# Side-chain replacements in a minibinder for beta-hydroxyacyl-ACP dehydratase

The starting design is a 63-residue helical minibinder with no confidently modelled position on its target, beta-hydroxyacyl-ACP dehydratase from a Phycisphaerales bacterium. All structures and binding effects described here are computed, not measured.

Target sequence: MAIEPLIDITSVDLANVAISEDEVGNMNPQAGDMRQLNYVSYVSEDLQTAVGIKNVKEDEFWVSGHIPGRPIYPGVLMIEAAAQISSILYHLNAESNHFMGFTRCDNCSFRGQVLPESTLAIVAIIRKFQRRRFVCDAQGYVDGQFVFEAKITGMMM

Starting design: SPFQFDERDFRRYARAIGWSEREVDEYVRQAKRMLRSGEINSSRQVYRFLRDLRRLKQALDAQ

Predicted structure:
């Protein structure tokens, strides 16, 4: 296998709610159709790792257009979901409540399709948290299978 | 849905930091006072309180 897992995703109870949907909405500024993170199932005891859940549904705004007759969850929304779980980790660790802007995405790979009615689990791990810069590595999983990875960089605004 | 304090998870985290059972009980009481006063009213604030407890434990262990 060419991909090194960030964690053993099978060890995480994906149905557990560590941070509820409402509390995700209180931490992150996204609203409406831009919400790409339903809840957080796991937060490590050192607050450096989290697993967020995106319930991918048939009635989402992108389904009719990406791709007509063959709905597939867009890769750009997987990146957005990774940024949203990274933002949760930022807010658990930050001294202030300043807005954290998503500024860079690196090493993006899409290795599997995510279909409607799937549960996408997104792991994020803090790699750097210095001054105004915040970096996470992220990986996405469906049914225990790796589908996506990226490195997410944010800046405190 | 309103914020709800998860005492079971709080105790688990505090034990993992290394606090004794008596100290965990005391921090649970402190968190509950802060819930009643409004000083804690979100998951963010609970996790930041645990972060601060971890920092305190690390400082005490370094003495």
């Amino acid at each position: 296998m060419a991909i090194e897992p960030l964690i053993d995703i099978t060890s995480v109870d994906l149905a557990n709610v560590a941070i509820s949907e409402d509390e995700v909405g209180n931490m992150n500024p996204q609203a409406g159709d831009m919400r790409q993170l339903n809840y957080v199932s796991y937060v490590s005891e050192d607050l450096q790792t989290a697993v967020g859940i995106k319930n991918v549904k048939e009635d989402e705004f992108w389904v009719s257009g990406h791709i007509p007759g063959r709905p597939i969850y867009p890769g750009v929304l997987m990146i957005e979901a990774a940024a949203q779980i990274s933002s949760i980790l930022y807010h658990l660790n930050a001294e202030s409540n300043h807005f954290m802007g998503f500024t860079r995405c690196d090493n993006c790979s899409f290795r599997g399709q995510v279909l409607p009615e799937s549960t996408l689990a997104i792991v994020a791990i803090i790699r750097k948290f210095q001054r105004r810069r915040f970096v996470c590595d992220a990986q996405g999983y469906v049914d225990g299978q790796f589908v996506f990875e990226a490195k997410i960089t944010g800046m405190m605004m | 849905s309103p914020f709800q304090f998860d005492e079971r998870d709080f105790r688990r985290y505090a034990r993992a930091i290394g606090w004794s059972e008596r100290e965990v009980d005391e921090y649970v009481r402190q968190a509950k006072r802060m819930l009643r006063s409004g000083e804690i009213n979100s998951s963010r604030q609970v996790y930041r309180f645990l972060r601060d407890l971890r920092r305190l434990k690390q400082a005490l262990d370094a003495q």

Each variant is built from and compared with the incumbent, the best design so far. Replacements always refer to binder residues.

## 1. Phe3→Tyr + Arg48→Met

Neither Phe3, in the N-terminal loop, nor Arg48, in helix 3, has a reliable contact at this stage. Replacing both is predicted to impair binding. The placement remains uncertain, so contacts offer no explanation.

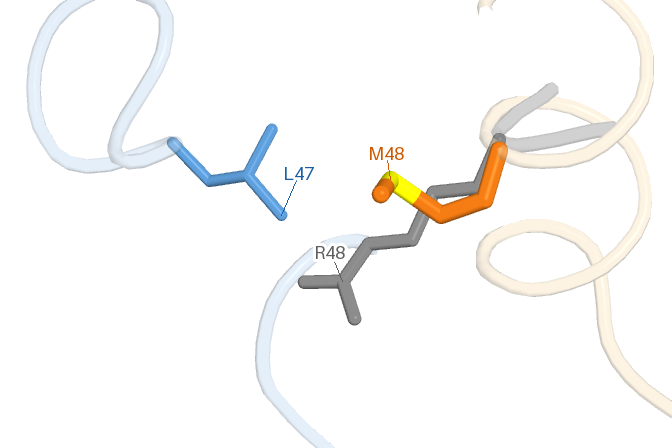
Arg48→Met near target Leu47, with the old binder overlaid on the new pose; close-ups show old side chains gray, new ones orange and target residues blue. The close-ups each come from a single predicted structure, whose polar contacts are dashed; the text counts only contacts that most of the models share.

## 2. Ser43→Tyr + Tyr47→Phe

These helix 3 residues also lack defined partners. Enlarging one and removing the other's hydroxyl impairs predicted binding. No dependable pose emerges to show why.

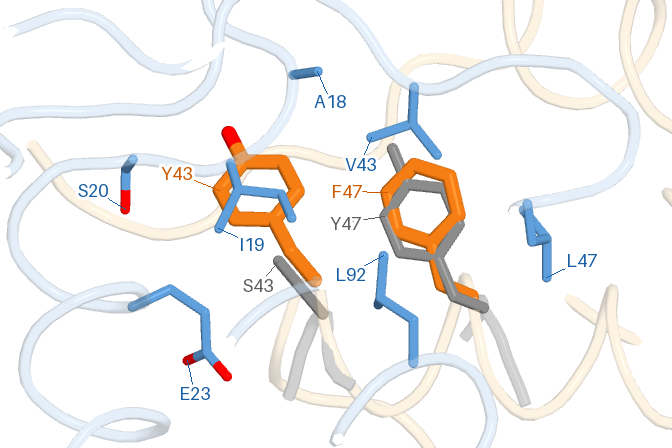
Ser43→Tyr + Tyr47→Phe with target Ala18, Ile19, Glu23, Val43, Leu47 and Leu92.

## 3. Arg48→Lys + Arg54→Lys

Two helix 3 arginines, neither with established contacts, become lysines. Although charge is conserved, binding is predicted to suffer. The binder still has no settled position.

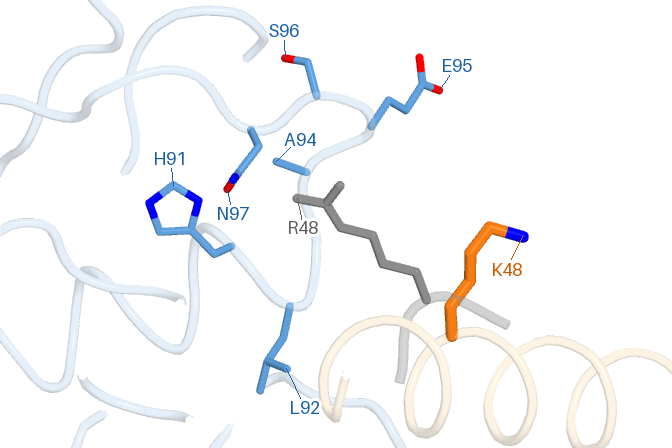
Arg48→Lys beside target His91, Leu92 and Ala94 through Asn97.

## 4. Arg12→Ile

Arg12, in helix 1, has no assignable partner. A branched hydrophobic residue here is expected to impair binding. With both poses uncertain, the cause is unclear, and the starting design remains the incumbent.

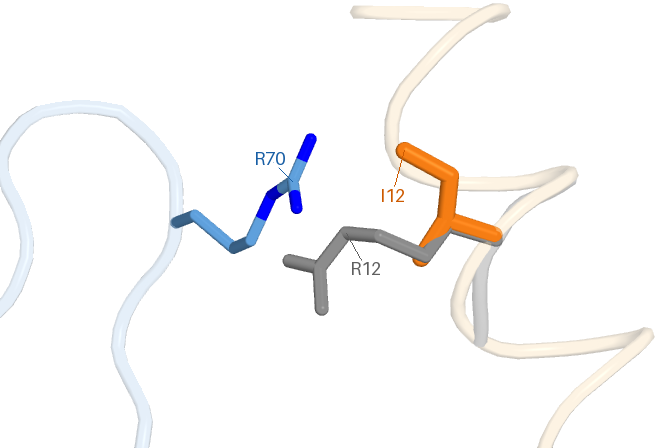
Arg12→Ile near target Arg70, with the old binder overlaid on the new pose.

## 5. Asp9→Glu + Arg44→Leu

Asp9 lies in helix 1 and Arg44 in helix 3, both without defined contacts. The pair of replacements is predicted to improve binding and is carried forward.

The binder now adopts a definite pose. Leu44 rests against target Met27, His91 and Leu92, while Glu9 makes no persistent contact. This largely nonpolar patch plausibly suits leucine better than charged arginine, although neither replacement is tested alone.

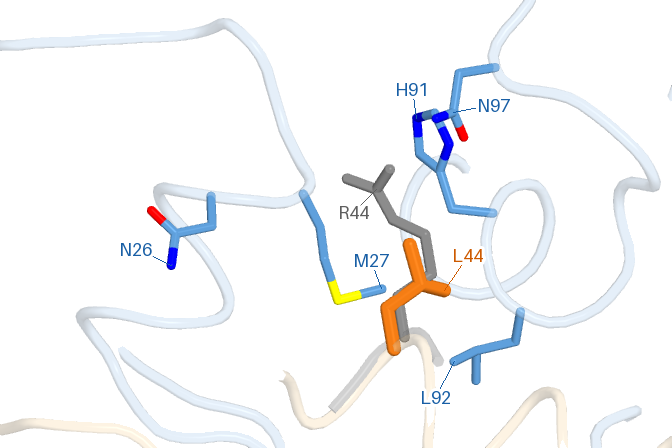
Arg44→Leu with target Asn26, Met27, His91, Leu92 and Asn97.

## 6. Arg48→Phe

In the incumbent, Arg48 hydrogen-bonds to target Asn97 and to the backbone of target His91 and Ala94. Phenylalanine is predicted to impair binding severely. The pose becomes unreliable, probably because the ring cannot supply arginine's hydrogen bonds.

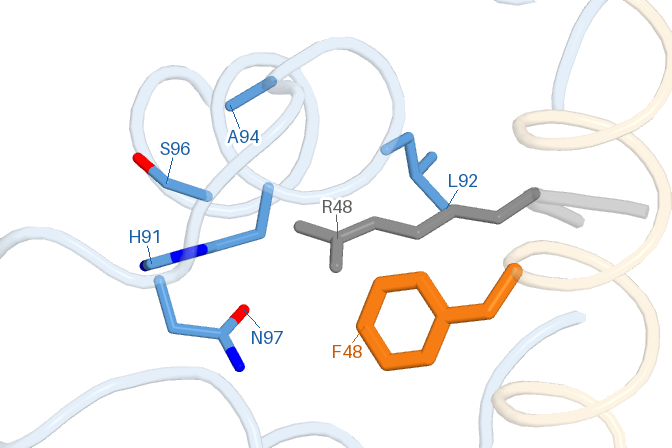
Arg48→Phe with target His91, Leu92, Ala94, Ser96 and Asn97.

## 7. Tyr13→His

Tyr13, in helix 1, hydrogen-bonds to the backbone of target Val43 and lies against target Glu45. Predicted binding improves greatly with histidine, and this variant becomes the incumbent.

His13 contacts both residues and hydrogen-bonds to the Glu45 backbone instead. Elsewhere, binder Arg12 gains a bond to the target's Val43 backbone, Ser1 bonds to target Asp22, and Glu9 meets target Ala18. The smaller polar ring may let helix 1 settle more snugly.

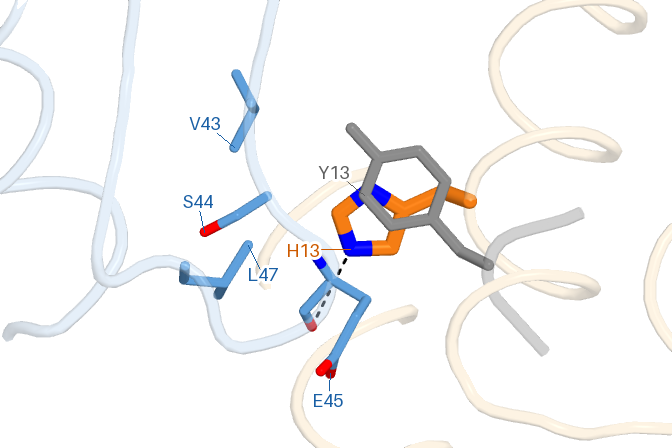
Tyr13→His with target Val43, Ser44, Glu45 and Leu47.

## 8. Ala16→Tyr + Tyr47→Ile

Ala16, in helix 1, touches target Glu45. Binder Tyr47 nestles among target Ile19, Val43 and Leu92 and hydrogen-bonds to the target's Ala18 backbone. Together, the replacements are predicted to impair binding sharply.

No reliable pose remains. Isoleucine cannot make the tyrosine's side-chain hydrogen bond, and a ring at position 16 may crowd the interface; either could be responsible.

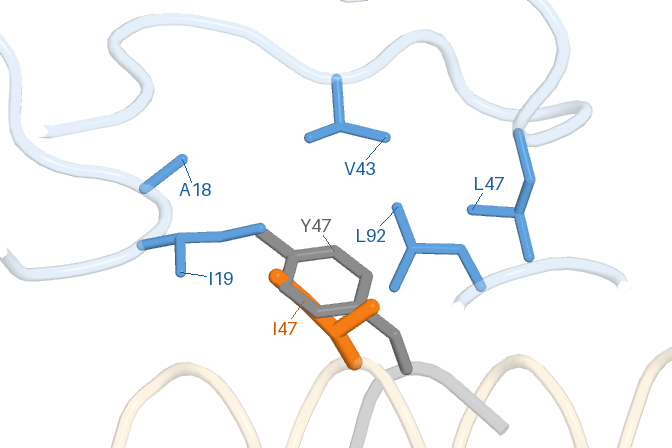
Tyr47→Ile with target Ala18, Ile19, Val43, Leu47 and Leu92.

## 9. Arg8→Val + Arg12→Met

In helix 1, Arg8 has no lasting contact, whereas Arg12 lies along target Tyr42 and bonds to the target's Val43 backbone. The model predicts a large impairment of binding, with no secure placement. Losing the Arg12 hydrogen bond is a plausible cause, but valine's weak preference for helices could also contribute.

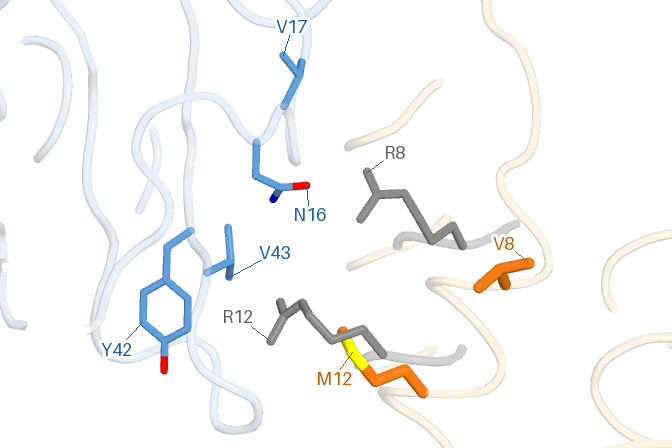
Arg8→Val + Arg12→Met with target Asn16, Val17, Tyr42 and Val43.

## 10. Arg51→Phe

From helix 3, Arg51 contacts target Leu47, forms a salt bridge with target Glu95 and hydrogen-bonds to the target backbone at Leu92, Asn93 and Ala94. Phenylalanine greatly impairs predicted binding.

The binder shifts to a different pose, where Phe51 only grazes target Asn26. The original placement likely depends on arginine's charge and hydrogen-bond donors.

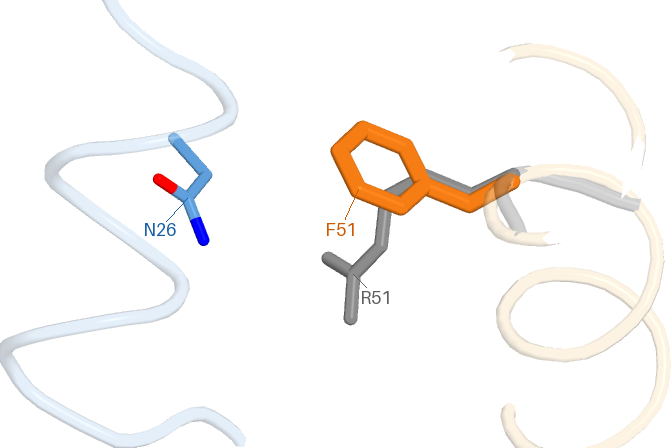
Arg51→Phe near target Asn26, with the old binder overlaid on the new pose.

## 11. Arg54→Phe

Arg54, further along helix 3, rests against target Asp46. This replacement is predicted to improve binding substantially and joins the incumbent.

Phe54 covers both Glu45 and Asp46 of the target. Despite its acidic neighbor, the arginine formed no salt bridge, so the ring probably broadens the packing at little electrostatic cost.

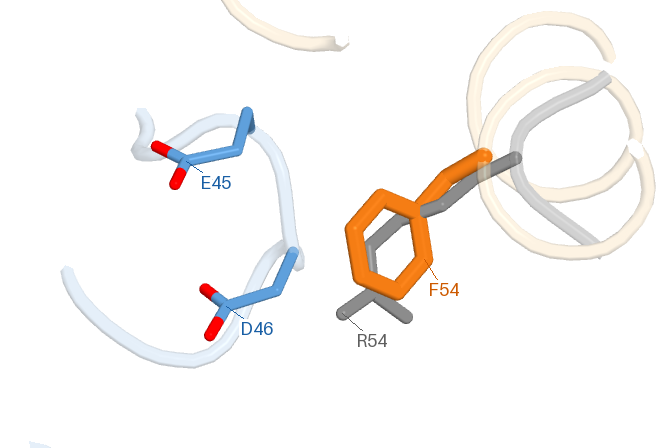
Arg54→Phe with target Glu45 and Asp46.

## 12. His13→Leu + Tyr47→Leu

His13 contacts target Val43 and Glu45, and Tyr47 sits among target Ile19, Val43, Leu47 and Leu92. They hydrogen-bond to the target backbone at Glu45 and Ala18, respectively. With leucine at both positions, binding is expected to be far weaker.

The pose is no longer dependable. Hydrophobic bulk seems a poor substitute for these polar rings, though the two effects cannot be separated.

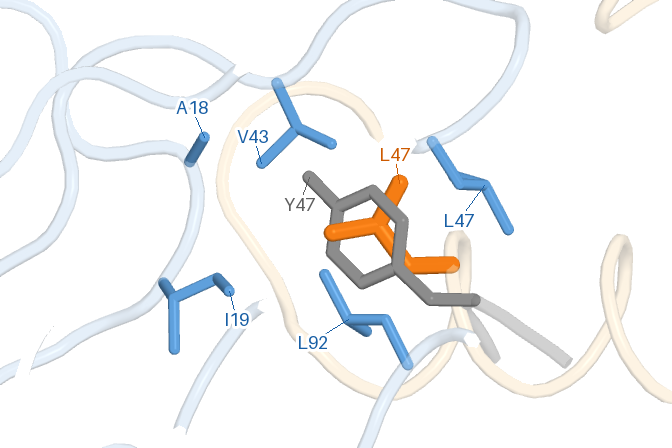
Tyr47→Leu with target Ala18, Ile19, Val43, Leu47 and Leu92.

## 13. His13→Arg

Here only His13 changes, at its site against target Val43 and Glu45. Arginine is predicted to impair binding markedly.

Arg13 touches target Val43 and bonds to the backbone of Val43 and Ser44. Binder Arg12 trades its Val43 bond for a salt bridge with target Glu45, Ala16 meets that glutamate, and Ser1 gains a backbone bond to target Asp22. However, Phe3 and Glu9 lose their packing on target Glu23 and Ala18. The longer side chain may displace helix 1 enough to outweigh the new contacts.

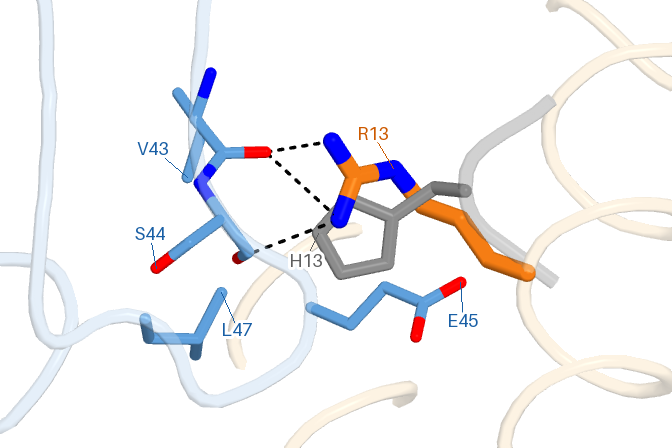
His13→Arg with target Val43, Ser44, Glu45 and Leu47.

## 14. Arg51→Trp

Arg51 still engages the target's Leu47, Glu95 and backbone from Leu92 to Ala94. A steep loss of predicted binding follows its replacement with tryptophan, and the placement becomes uncertain. As with phenylalanine, an uncharged ring apparently cannot replace this polar network.

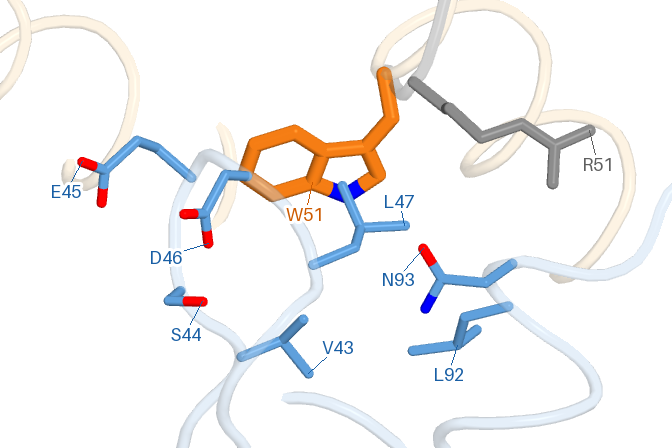
Arg51→Trp near target Val43 through Leu47, Leu92 and Asn93, with the variant overlaid on the earlier pose.

## 15. Ser42→Thr

Ser42, in the loop before helix 3, only brushes target Glu23. Adding a methyl group is predicted to impair binding strongly.

Thr42 has no stable contact, and binder Arg12 and His13 lose their bonds to the target backbone at Val43 and Glu45. Branching might disturb the start of helix 3, but local contacts do not explain these distant losses.

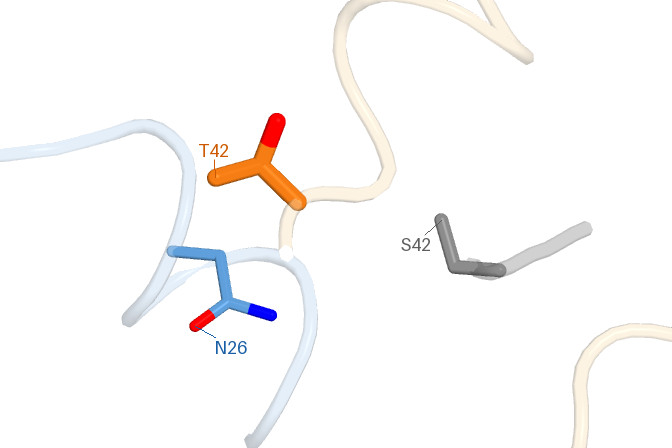
Ser42→Thr near target Asn26, with the old binder overlaid on the new pose.

## 16. Ser1→Thr + Ser43→Met

Ser1, at the N-terminus, hydrogen-bonds to target Asp22. Ser43, in helix 3, lies against target Glu23 and bonds to it through the binder backbone. The prediction is for greatly impaired binding, without a trustworthy pose. Methionine may crowd the close approach to Glu23, although Thr1 could share responsibility.

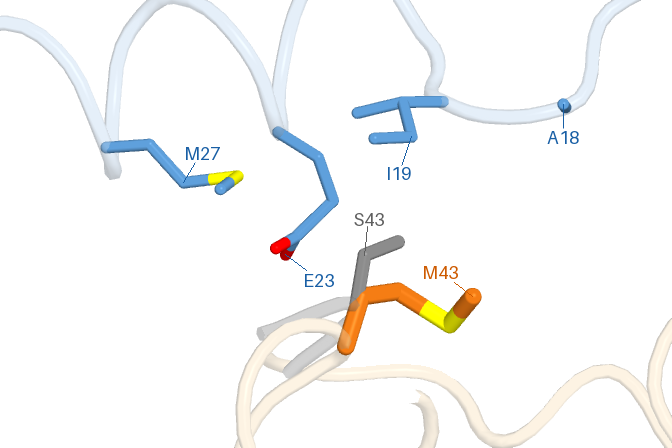
Ser43→Met with target Ala18, Ile19, Glu23 and Met27.

## The best design

Variant 11 is the best overall, combining Asp9→Glu + Tyr13→His + Arg44→Leu + Arg54→Phe. Its interface is confidently modelled, and it is predicted to bind far better than the starting design.

Final design: SPFQFDEREFRRHARAIGWSEREVDEYVRQAKRMLRSGEINSSLQVYRFLRDLFRLKQALDAQ

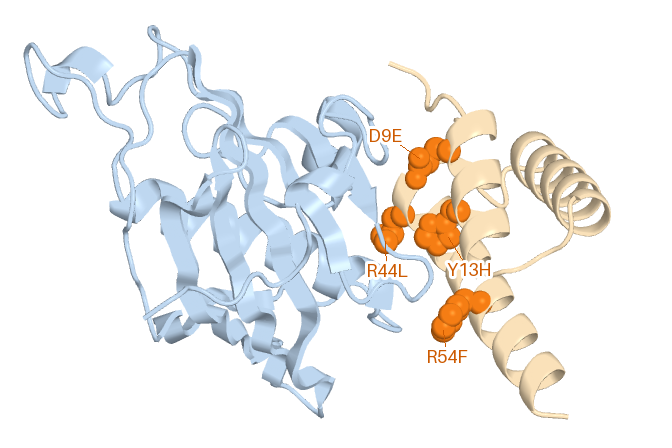
The final complex, with the target pale blue, the binder pale orange and side chains that differ from the start as orange spheres.

## What the target wants from a binder

The predictions favor nonpolar packing surrounded by hydrogen bonds to the target's backbone. On binder helix 3, this means leucine at 44 against target Met27, His91 and Leu92, and phenylalanine at 54 over target Glu45 and Asp46. Tyrosine at 47 offers both packing and a hydrogen bond, though it is only ever replaced alongside another residue. Arginines at 48 and 51 hold the target stretch from His91 to Asn97, with binder Arg55 adding a salt bridge to target Glu95.

On helix 1, the models favor a compact polar ring at 13, with histidine ahead of tyrosine and arginine. Binder Arg12 bonds to the target's Val43 backbone, Glu9 reaches target Asn16 and Ala18, and Ile17 rests on target Glu45. Binder Ser1, Phe3 and Ser43 engage target Asp22 and Glu23.

The predictions argue against aromatic rings at 48 or 51, threonine at 42 and, more tentatively, nonpolar side chains at 12, 13 or 47 and bulk at 16 or 43. An arginine that only packs is a candidate for replacement, whereas one making several hydrogen bonds is best kept.